# A nanobody against a DUF3047 protein, change by change

The target was a DUF3047 domain-containing protein from Gammaproteobacteria: MTVILSIPAILPTTALAQTPTSFDPATIIGWERHSFSGETGYTLSQRNAHRGVRAECDEGSASGLVYREGIDLTRTPIIEWRWRIVEPISRGTPRQKSGDDYAARLYAVDEHPILRWRTRAMNYVSTTQAGVGDHWSNAYADQATMVAVDGSDEGAGWRTHRRNLREDFARFHDRDITEIDTLAIMTDCDDTDDRAEAIYGTIRLLGE

The starting binder was a 112-residue nanobody: EVQLVESGGGLVQAGGSLRLSCVASGIISIFQVLAWYRQPPGNERDWVATIYFLGTDYADSVKGRFTVSRDNAKNTLYLQMNSLEPEDTATYYCWDYNRKIWGQGTLVTVSS

Predicted starting complex, target first:
């Protein structure tokens, strides 16, 4: 007498990592501070319709606010953010052309856990030194691609930007990514005669 | 042509501290990978520390005692060395991974 026990197949329930899909200014102001030079002033602005993270740079600084946790892009590959350029970087010399001096910058990082030189970044910048839609990398630091998303010549109003991070990493870094490791904002004015001021609004991860 | 120039080396007693500087003659991008190496007398050049975009890595022998940092406005890389030991005696070099260039070196001597 042979008894065949049929055990029903239990499909593994995969708990999806809880990835933030929105970062409001109150959340962003609590991000880790990171300095490349001096300290940019980051404060939470409580002004009416322009509430945001106010970044003030007037002493030749380059420092940012950094979120160092994985962000899943498989369902939400679109990053949408807004900023207001209160005082742009309007002076520059060609010899100071690097990725360092922007009144507003959002960057997304795909880190290599062991081979640090294989880290790649997208940098979305406000600049008067390039046309909207222009992109470039530093000849000696091709880990990052800059994309000019506005020129700050449209006045001091709010601007909303949207980029497909998976498409951009594929296009500019030849990588099919499903996650980024770091998201950050930075306002920099390493040229000591320049002042820069921007207000950063909510950052969202959206579906296509 | 970019050059790297180290300074800050010298003679120090064991347990002491020194800060080394490496000044580049050209712009250092925040995305560049920069490192410190050292060459003890009569030995090969050993890795000490690396600074990259948003992080640092250290050799086990210096972890907790040495700190690498930078000031991009000055195109300068630093190495803060604390709790120095005689085994830290070496010529210290900075390395720009992206440009593939070395500095000339600065000698650190740690006396017992």
């Amino acid at each position: 007498m042979t008894v065949i026990l049929s055990i029903p197949a239990i499909l593994p329930t995969t708990a999806l990592a809880q990835t933030p899909t929105s970062f409001d200014p109150a959340t962003i102001i609590g991000w880790e501070r990171h300095s490349f030079s001096g300290e940019t002033g980051y404060t939470l602005s409580q002004r009416n319709a322009h509430r945001g993270v106010r970044a003030e740079c007037d002493e030749g600084s380059a420092s940012g606010l950094v979120y160092r946790e994985g962000i899943d892009l498989t369902r939400t590959p679109i990053i949408e953010w807004r900023w207001r350029i209160v005082e742009p970087i309007s002076r520059g010399t060609p010899r100071q052309k690097s990725g360092d001096d922007y009144a507003a910058r959002l960057y997304a990082v795909d880190e290599h856990p062991i081979l640090r030189w294989r880290t790649r970044a997208m940098n979305y910048v406000s600049t008067t030194q390039a046309g909207v839609g222009d992109h470039w990398s530093n000849a000696y630091a091709d880990q990052a691609t800059m994309v000019a998303v506005d020129g700050s010549d449209e006045g001091a109003g709010w601007r909303t930007h949207r980029r497909n991070l998976r498409e951009d990493f594929a296009r500019f870094h030849d990588r099919d990514i499903t996650e980024i490791d770091t998201l950050a904002i930075m306002t920099d004015c390493d040229d000591t005669d320049d002042r820069a001021e921007a207000i950063y609004g909510t950052i969202r991860l959206l579906g296509e | 042509e970019v050059q790297l120039v180290e300074s800050g080396g010298g003679l120090v007693q064991a347990g002491g501290s020194l800060r080394l500087s490496c000044v580049a003659s050209g712009i250092i991008s925040i995305f560049q990978v920069l490192a410190w190496y050292r060459q003890p007398p009569g030995n090969e050049r050993d890795w000490v520390a690396t600074i990259y975009f948003l992080g640092t890595d250290y050799a086990d022998s210096v972890k907790g005692r040495f700190t690498v940092s930078r000031d991009n406005a000055k195109n300068t890389l630093y190495l803060q060395m604390n709790s120095l030991e005689p085994e830290d005696t070496a010529t210290y070099y900075c390395w720009d991974y992206n440009r593939k260039i070395w500095g000339q070196g600065t000698l650190v001597t740690v006396s017992s």

Numbering is sequential along each chain rather than by an antibody scheme. All structures and binding effects here were computed, not measured.

The target site included a largely hydrophobic strand surface (His34, Phe36, Val66, Tyr107, Val109, Thr182, Ala184), helical Arg116 and Trp117, and loop residues such as Arg68, Glu111, Asn138 and Tyr140. The binder met it with all three CDR loops and framework residues 70 to 72. Each candidate was compared with the working design, the best so far, beginning with the starting nanobody.

## 1. I28K/Y52D

I28K/Y52D scored below the working design. In CDR2, Asp52 formed a salt bridge with target Arg116 but gave up tyrosine's packing against it, while CDR1's Lys28 only grazed the target. Binder Leu54 also lost contact with target His34 and Val66.

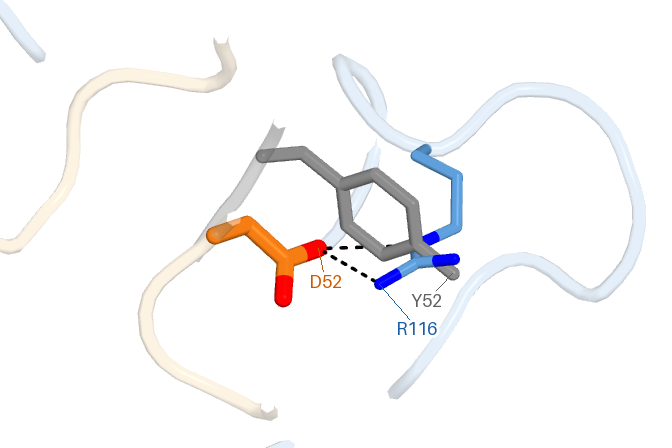
Y52D beside target Arg116, with the old side chain gray, the new one orange and the target blue. Only one of the repeated predictions is pictured each time, with dashes for its possible hydrogen bonds; only those that persist from model to model count as bonds in the text.

## 2. V33P/L54I

The V33P/L54I candidate was expected to be a weaker binder. CDR1's Pro33 kept valine's contact with target Trp117. Ile54, which branches nearer the backbone than leucine, traded packing on target Thr182 for Arg68, and binder Arg70 left target Phe36.

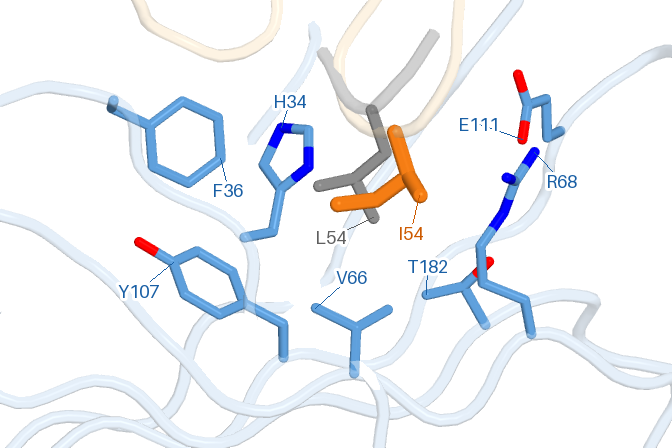
L54I among target His34, Val66, Arg68 and Thr182.

## 3. S29W/D57Q

S29W/D57Q scored about level with the working design and was not kept. Where serine had made little contact, CDR1's Trp29 spread over target Gln96, Lys97, Asp100, Asn138 and Tyr140. CDR2's Gln57 replaced a salt bridge to target Arg116 with backbone hydrogen bonds and packing. Gains and losses may have cancelled.

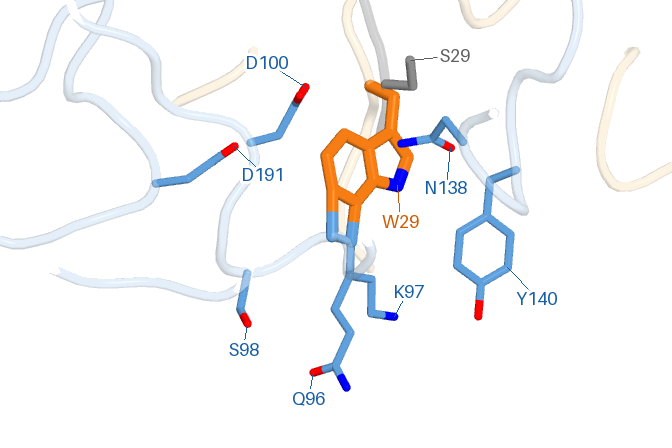
S29W near target Gln96, Lys97, Asp100, Asn138 and Tyr140.

## 4. I27S/F53A

With I27S/F53A, the design scored far below the working one. No reliable complex emerged. CDR1's Ile27 had rested on target Ser98, and CDR2's Phe53 on target Phe36, Tyr107 and Val109, so shrinking both probably removed too much hydrophobic contact.

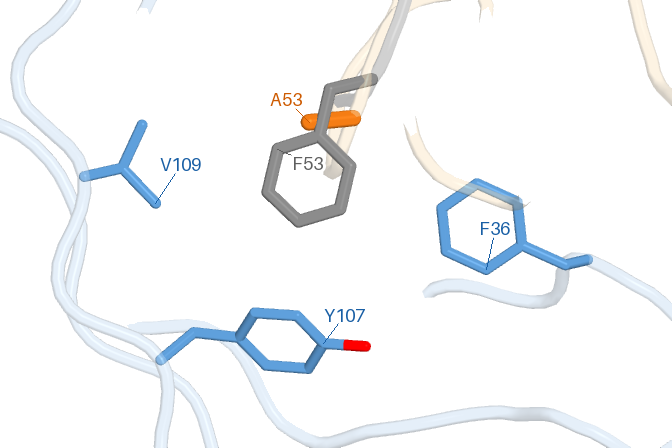
F53A with target Phe36, Tyr107 and Val109.

## 5. L54I/D57Y

A weaker binder was expected from L54I/D57Y. Binder Ile54 again missed target Thr182, though it reached Phe36. Binder Tyr57 lay against target Arg116 but, being uncharged, could not preserve the salt bridge, and binder Tyr52 stopped packing on that arginine.

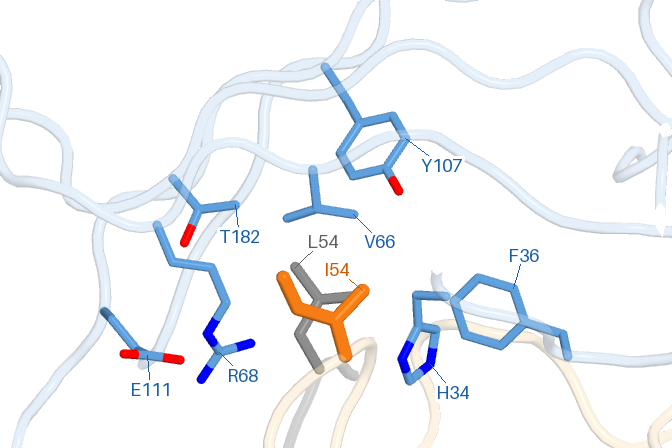
L54I with target His34, Phe36, Val66 and Thr182.

## 6. F53K/L54W

F53K/L54W scored far below the working design. The binder could not be placed with confidence. A charge at position 53 may have suited the hydrophobic strands poorly, or tryptophan may have been too bulky at 54.

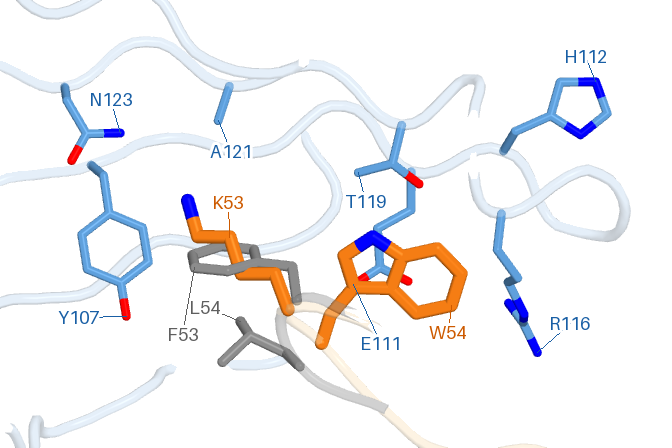
F53K/L54W laid onto the earlier pose, near target Tyr107, Glu111, Arg116 and Thr119.

## 7. Y52F/L54M

Y52F/L54M was expected to bind more weakly. Lacking a hydroxyl, binder Phe52 packed on target Arg116 without hydrogen bonding to it. Binder Met54 gained packing on target Phe36 and Arg68 but lost Thr182. Either change could have been responsible.

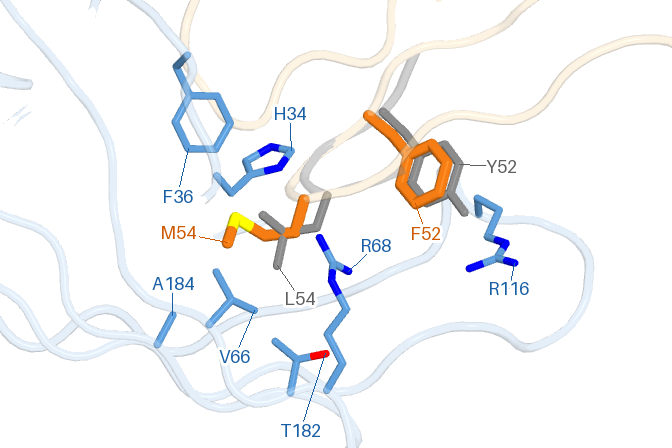
Y52F/L54M with target Phe36, Arg68, Arg116 and Thr182.

## 8. F31Y/L54H

The score for F31Y/L54H was essentially unchanged, so the working design stayed. CDR1's Tyr31 added hydrogen bonds to target Asp100 and Arg105 but left Asn123. Binder His54 traded target His34 and Val66 for contacts including Val109 and a hydrogen bond to Glu111. The new polar bonds brought no net gain.

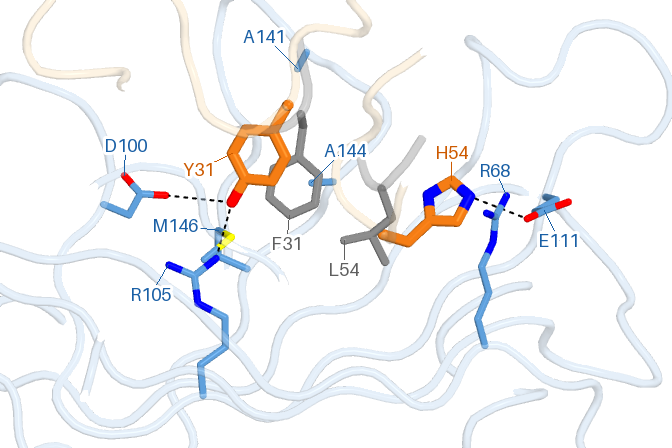
F31Y/L54H with target Asp100, Arg105, Glu111 and Ala144.

## 9. I30L/Y52W

I30L/Y52W scored on a par with the working design and was set aside. CDR1's Leu30 stayed on target Phe36 but lost a backbone hydrogen bond to Asp100. Binder Trp52 covered target Glu111, Arg116 and Thr119, perhaps offsetting the loss of tyrosine's hydrogen bond with broader packing.

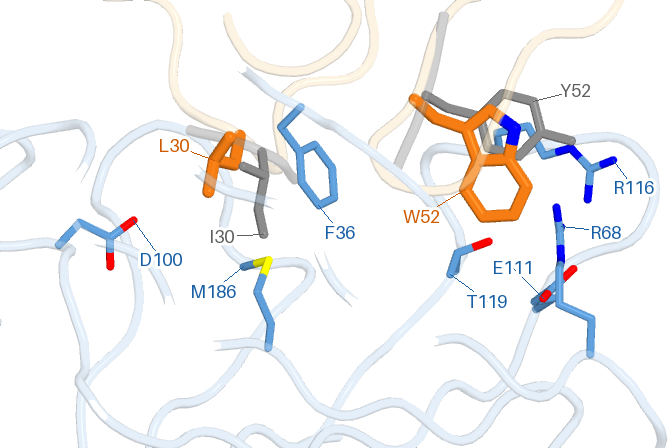
I30L/Y52W with target Phe36, Glu111, Arg116 and Thr119.

## 10. F53I/L54N

A much weaker binder was expected from F53I/L54N. Its placement was uncertain, leaving no contacts to trust. Losing the ring at binder position 53 while putting a small polar amide at 54 plausibly left the target's hydrophobic strands poorly covered.

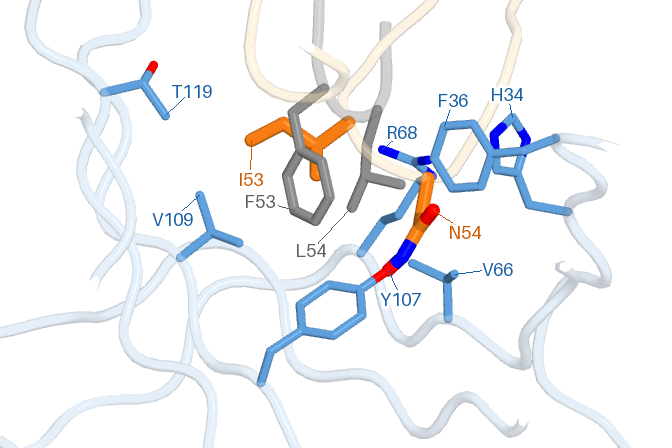
F53I/L54N with target His34, Phe36, Val66, Tyr107 and Val109.

## 11. F31L/Y97R

F31L/Y97R scored below the working design. The binder shifted, with its Leu31 leaving target Asn123 for Ala141 and Gln143 while keeping Ala144. CDR3's Arg97 still lay on target Trp117, as tyrosine had. These contacts did not clearly explain the drop.

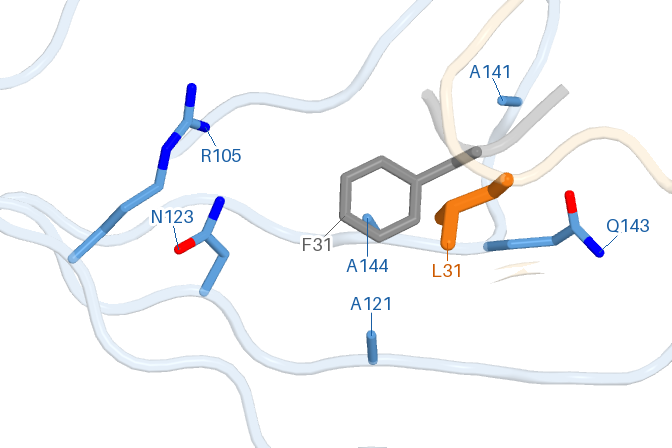
F31L near target Asn123, Ala141, Gln143 and Ala144.

## 12. F53M/L54F

F53M/L54F scored above the working design and replaced it. Binder Phe54 kept leucine's packing partners and added target Phe36, Tyr107, Val109 and Ala184, taking over the surface that Phe53 had covered. Flexible Met53 settled on target Val109 and Ala121, and binder Tyr52 gained hydrogen bonds to target Arg68 and Glu111. The ring appeared better placed at 54, although neither change was tried alone.

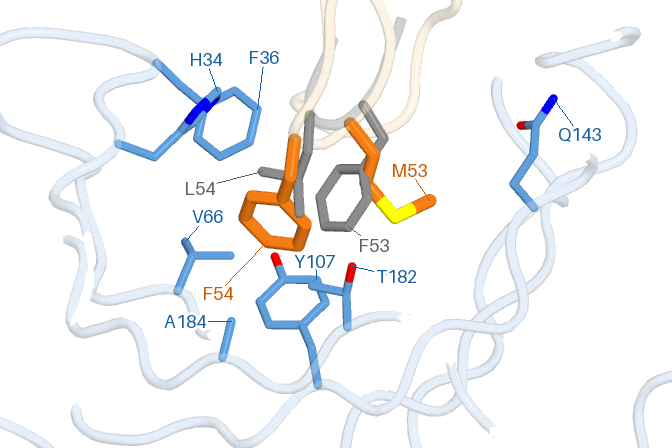
F53M/L54F with target His34, Phe36, Val66, Tyr107, Thr182 and Ala184.

## 13. F31S/Y52F

F31S/Y52F was expected to be a stronger binder and became the working design. Binder Ser31 exchanged packing on target Tyr107, Ala144 and Met146 for a hydrogen bond to the Ala141 backbone. Binder Phe52 kept its packing on target Glu111 and Arg116 but lost its hydrogen bonds. CDR3's Asn98 gained packing and a hydrogen bond with target Tyr140, yet the contacts explained the gain only partly.

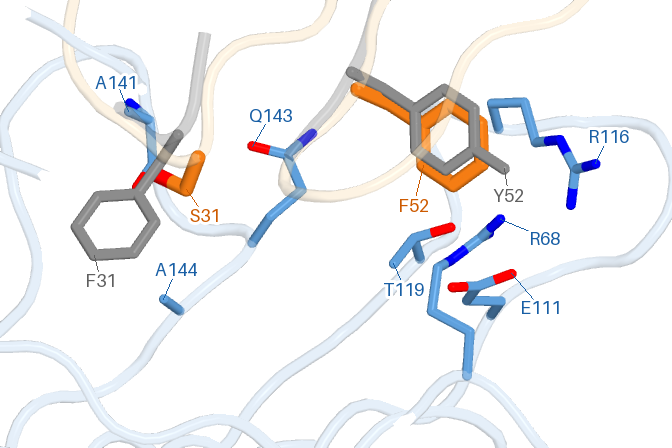
F31S/Y52F with target Glu111, Arg116, Ala141 and Ala144.

## 14. S31H/F52Y

Scoring above the working design, S31H/F52Y was carried forward. Binder His31 recovered the packing on target Tyr107, Ala144 and Met146 and hydrogen bonded to Tyr107 and Asn138. Binder Tyr52 again hydrogen bonded to target Glu111 and Arg116. Because position 52 had reverted, this design differed from candidate 12 only at 31, isolating histidine as better than phenylalanine there, probably because its ring could both pack and hydrogen bond.

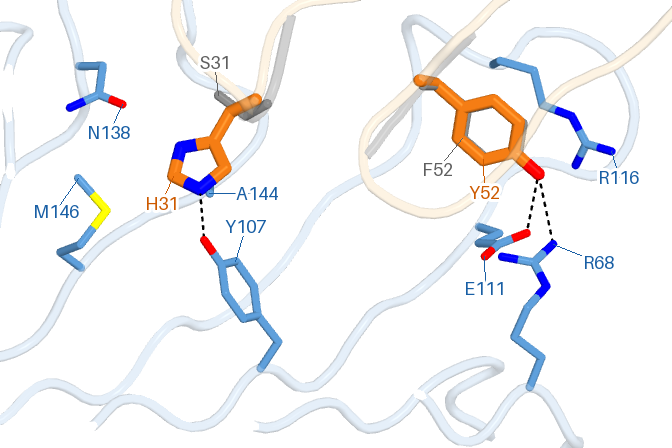
S31H/F52Y with target Tyr107, Glu111, Arg116, Asn138 and Met146.

## 15. Y52D/N98F

Y52D/N98F was expected to be a far weaker binder. No dependable binding arrangement was found. Binder Asp52 removed a ring and put negative charge near target Glu111, while binder Phe98 lacked the amide of an asparagine that had hydrogen bonded to target Tyr140 and Gln143. Either could have hurt.

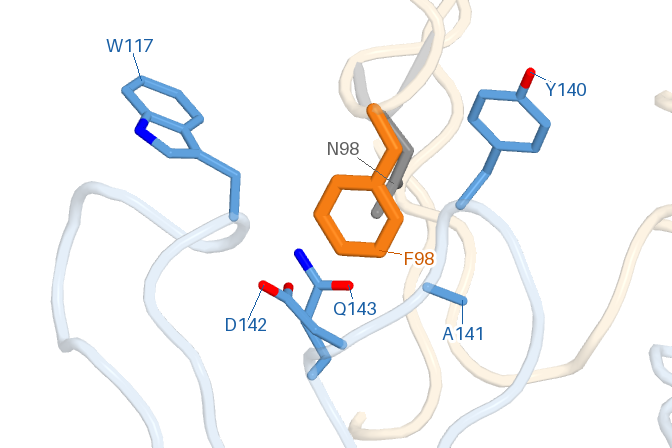
N98F laid onto the earlier pose, near target Trp117, Tyr140 and Gln143.

## 16. H31Y/F54L

The H31Y/F54L candidate scored far below the working design. Binder Tyr31 hydrogen bonded to target Arg105 instead of Tyr107 and Asn138. The smaller Leu54 lost target Val109 and Ala184, and binder Met53 slipped off target Tyr107 and Val109. Thinner coverage of the strands likely contributed.

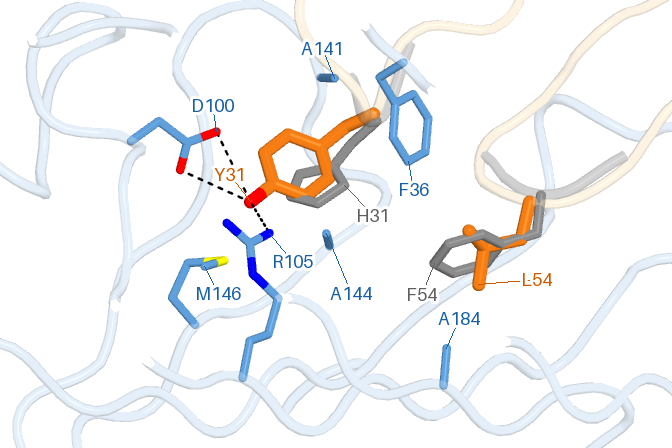
H31Y/F54L with target Phe36, Arg105, Met146 and Ala184.

## 17. T50H/F54N

Much weaker binding was expected for T50H/F54N. The complex could not be modelled confidently. CDR2's Thr50 had only brushed target Arg116, whereas binder Phe54 had packed extensively, making the ring's loss the likelier cause, though crowding by His50 remained possible.

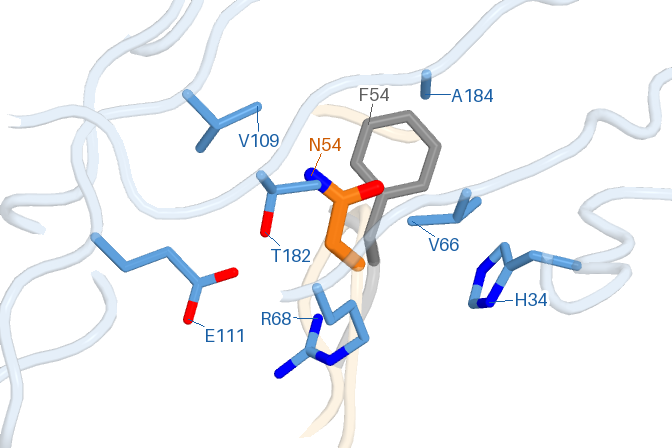
F54N laid onto the earlier pose, near target His34, Val66, Val109, Thr182 and Ala184.

## What the predictions favored

The best design was candidate 14, which carried F31H/F53M/L54F relative to the start, scored far above it and had a confidently predicted interface: EVQLVESGGGLVQAGGSLRLSCVASGIISIHQVLAWYRQPPGNERDWVATIYMFGTDYADSVKGRFTVSRDNAKNTLYLQMNSLEPEDTATYYCWDYNRKIWGQGTLVTVSS

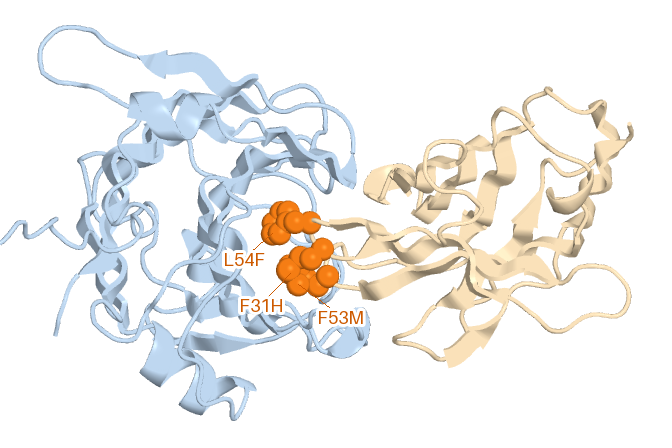
The final complex, with the target pale blue, the binder pale orange and side chains differing from the start as orange spheres.

The predictions favored a hydrophobic CDR2 core: binder Phe54 across the target strands from His34 and Phe36 to Val109 and Ala184, with flexible Met53 alongside. Around it they favored rings that also hydrogen bond, namely binder His31 at target Tyr107 and Asn138, and binder Tyr52 at target Glu111 and Arg116, although other aromatics at 52 were sometimes tolerated.

The best design also retained binder Asp57's salt bridge to target Arg116, binder Val33 and Tyr97 on target Trp117, binder Asn98 and Arg99 on target Tyr140, and the framework contacts with target Phe36 and Ser37.

The predictions disfavored candidates with alanine, lysine or isoleucine at binder position 53, aspartate at 52, or asparagine, isoleucine, methionine or tryptophan at 54, though each came with a second change. Above all, they argued against pulling hydrophobic side chains away from the target's strand surface.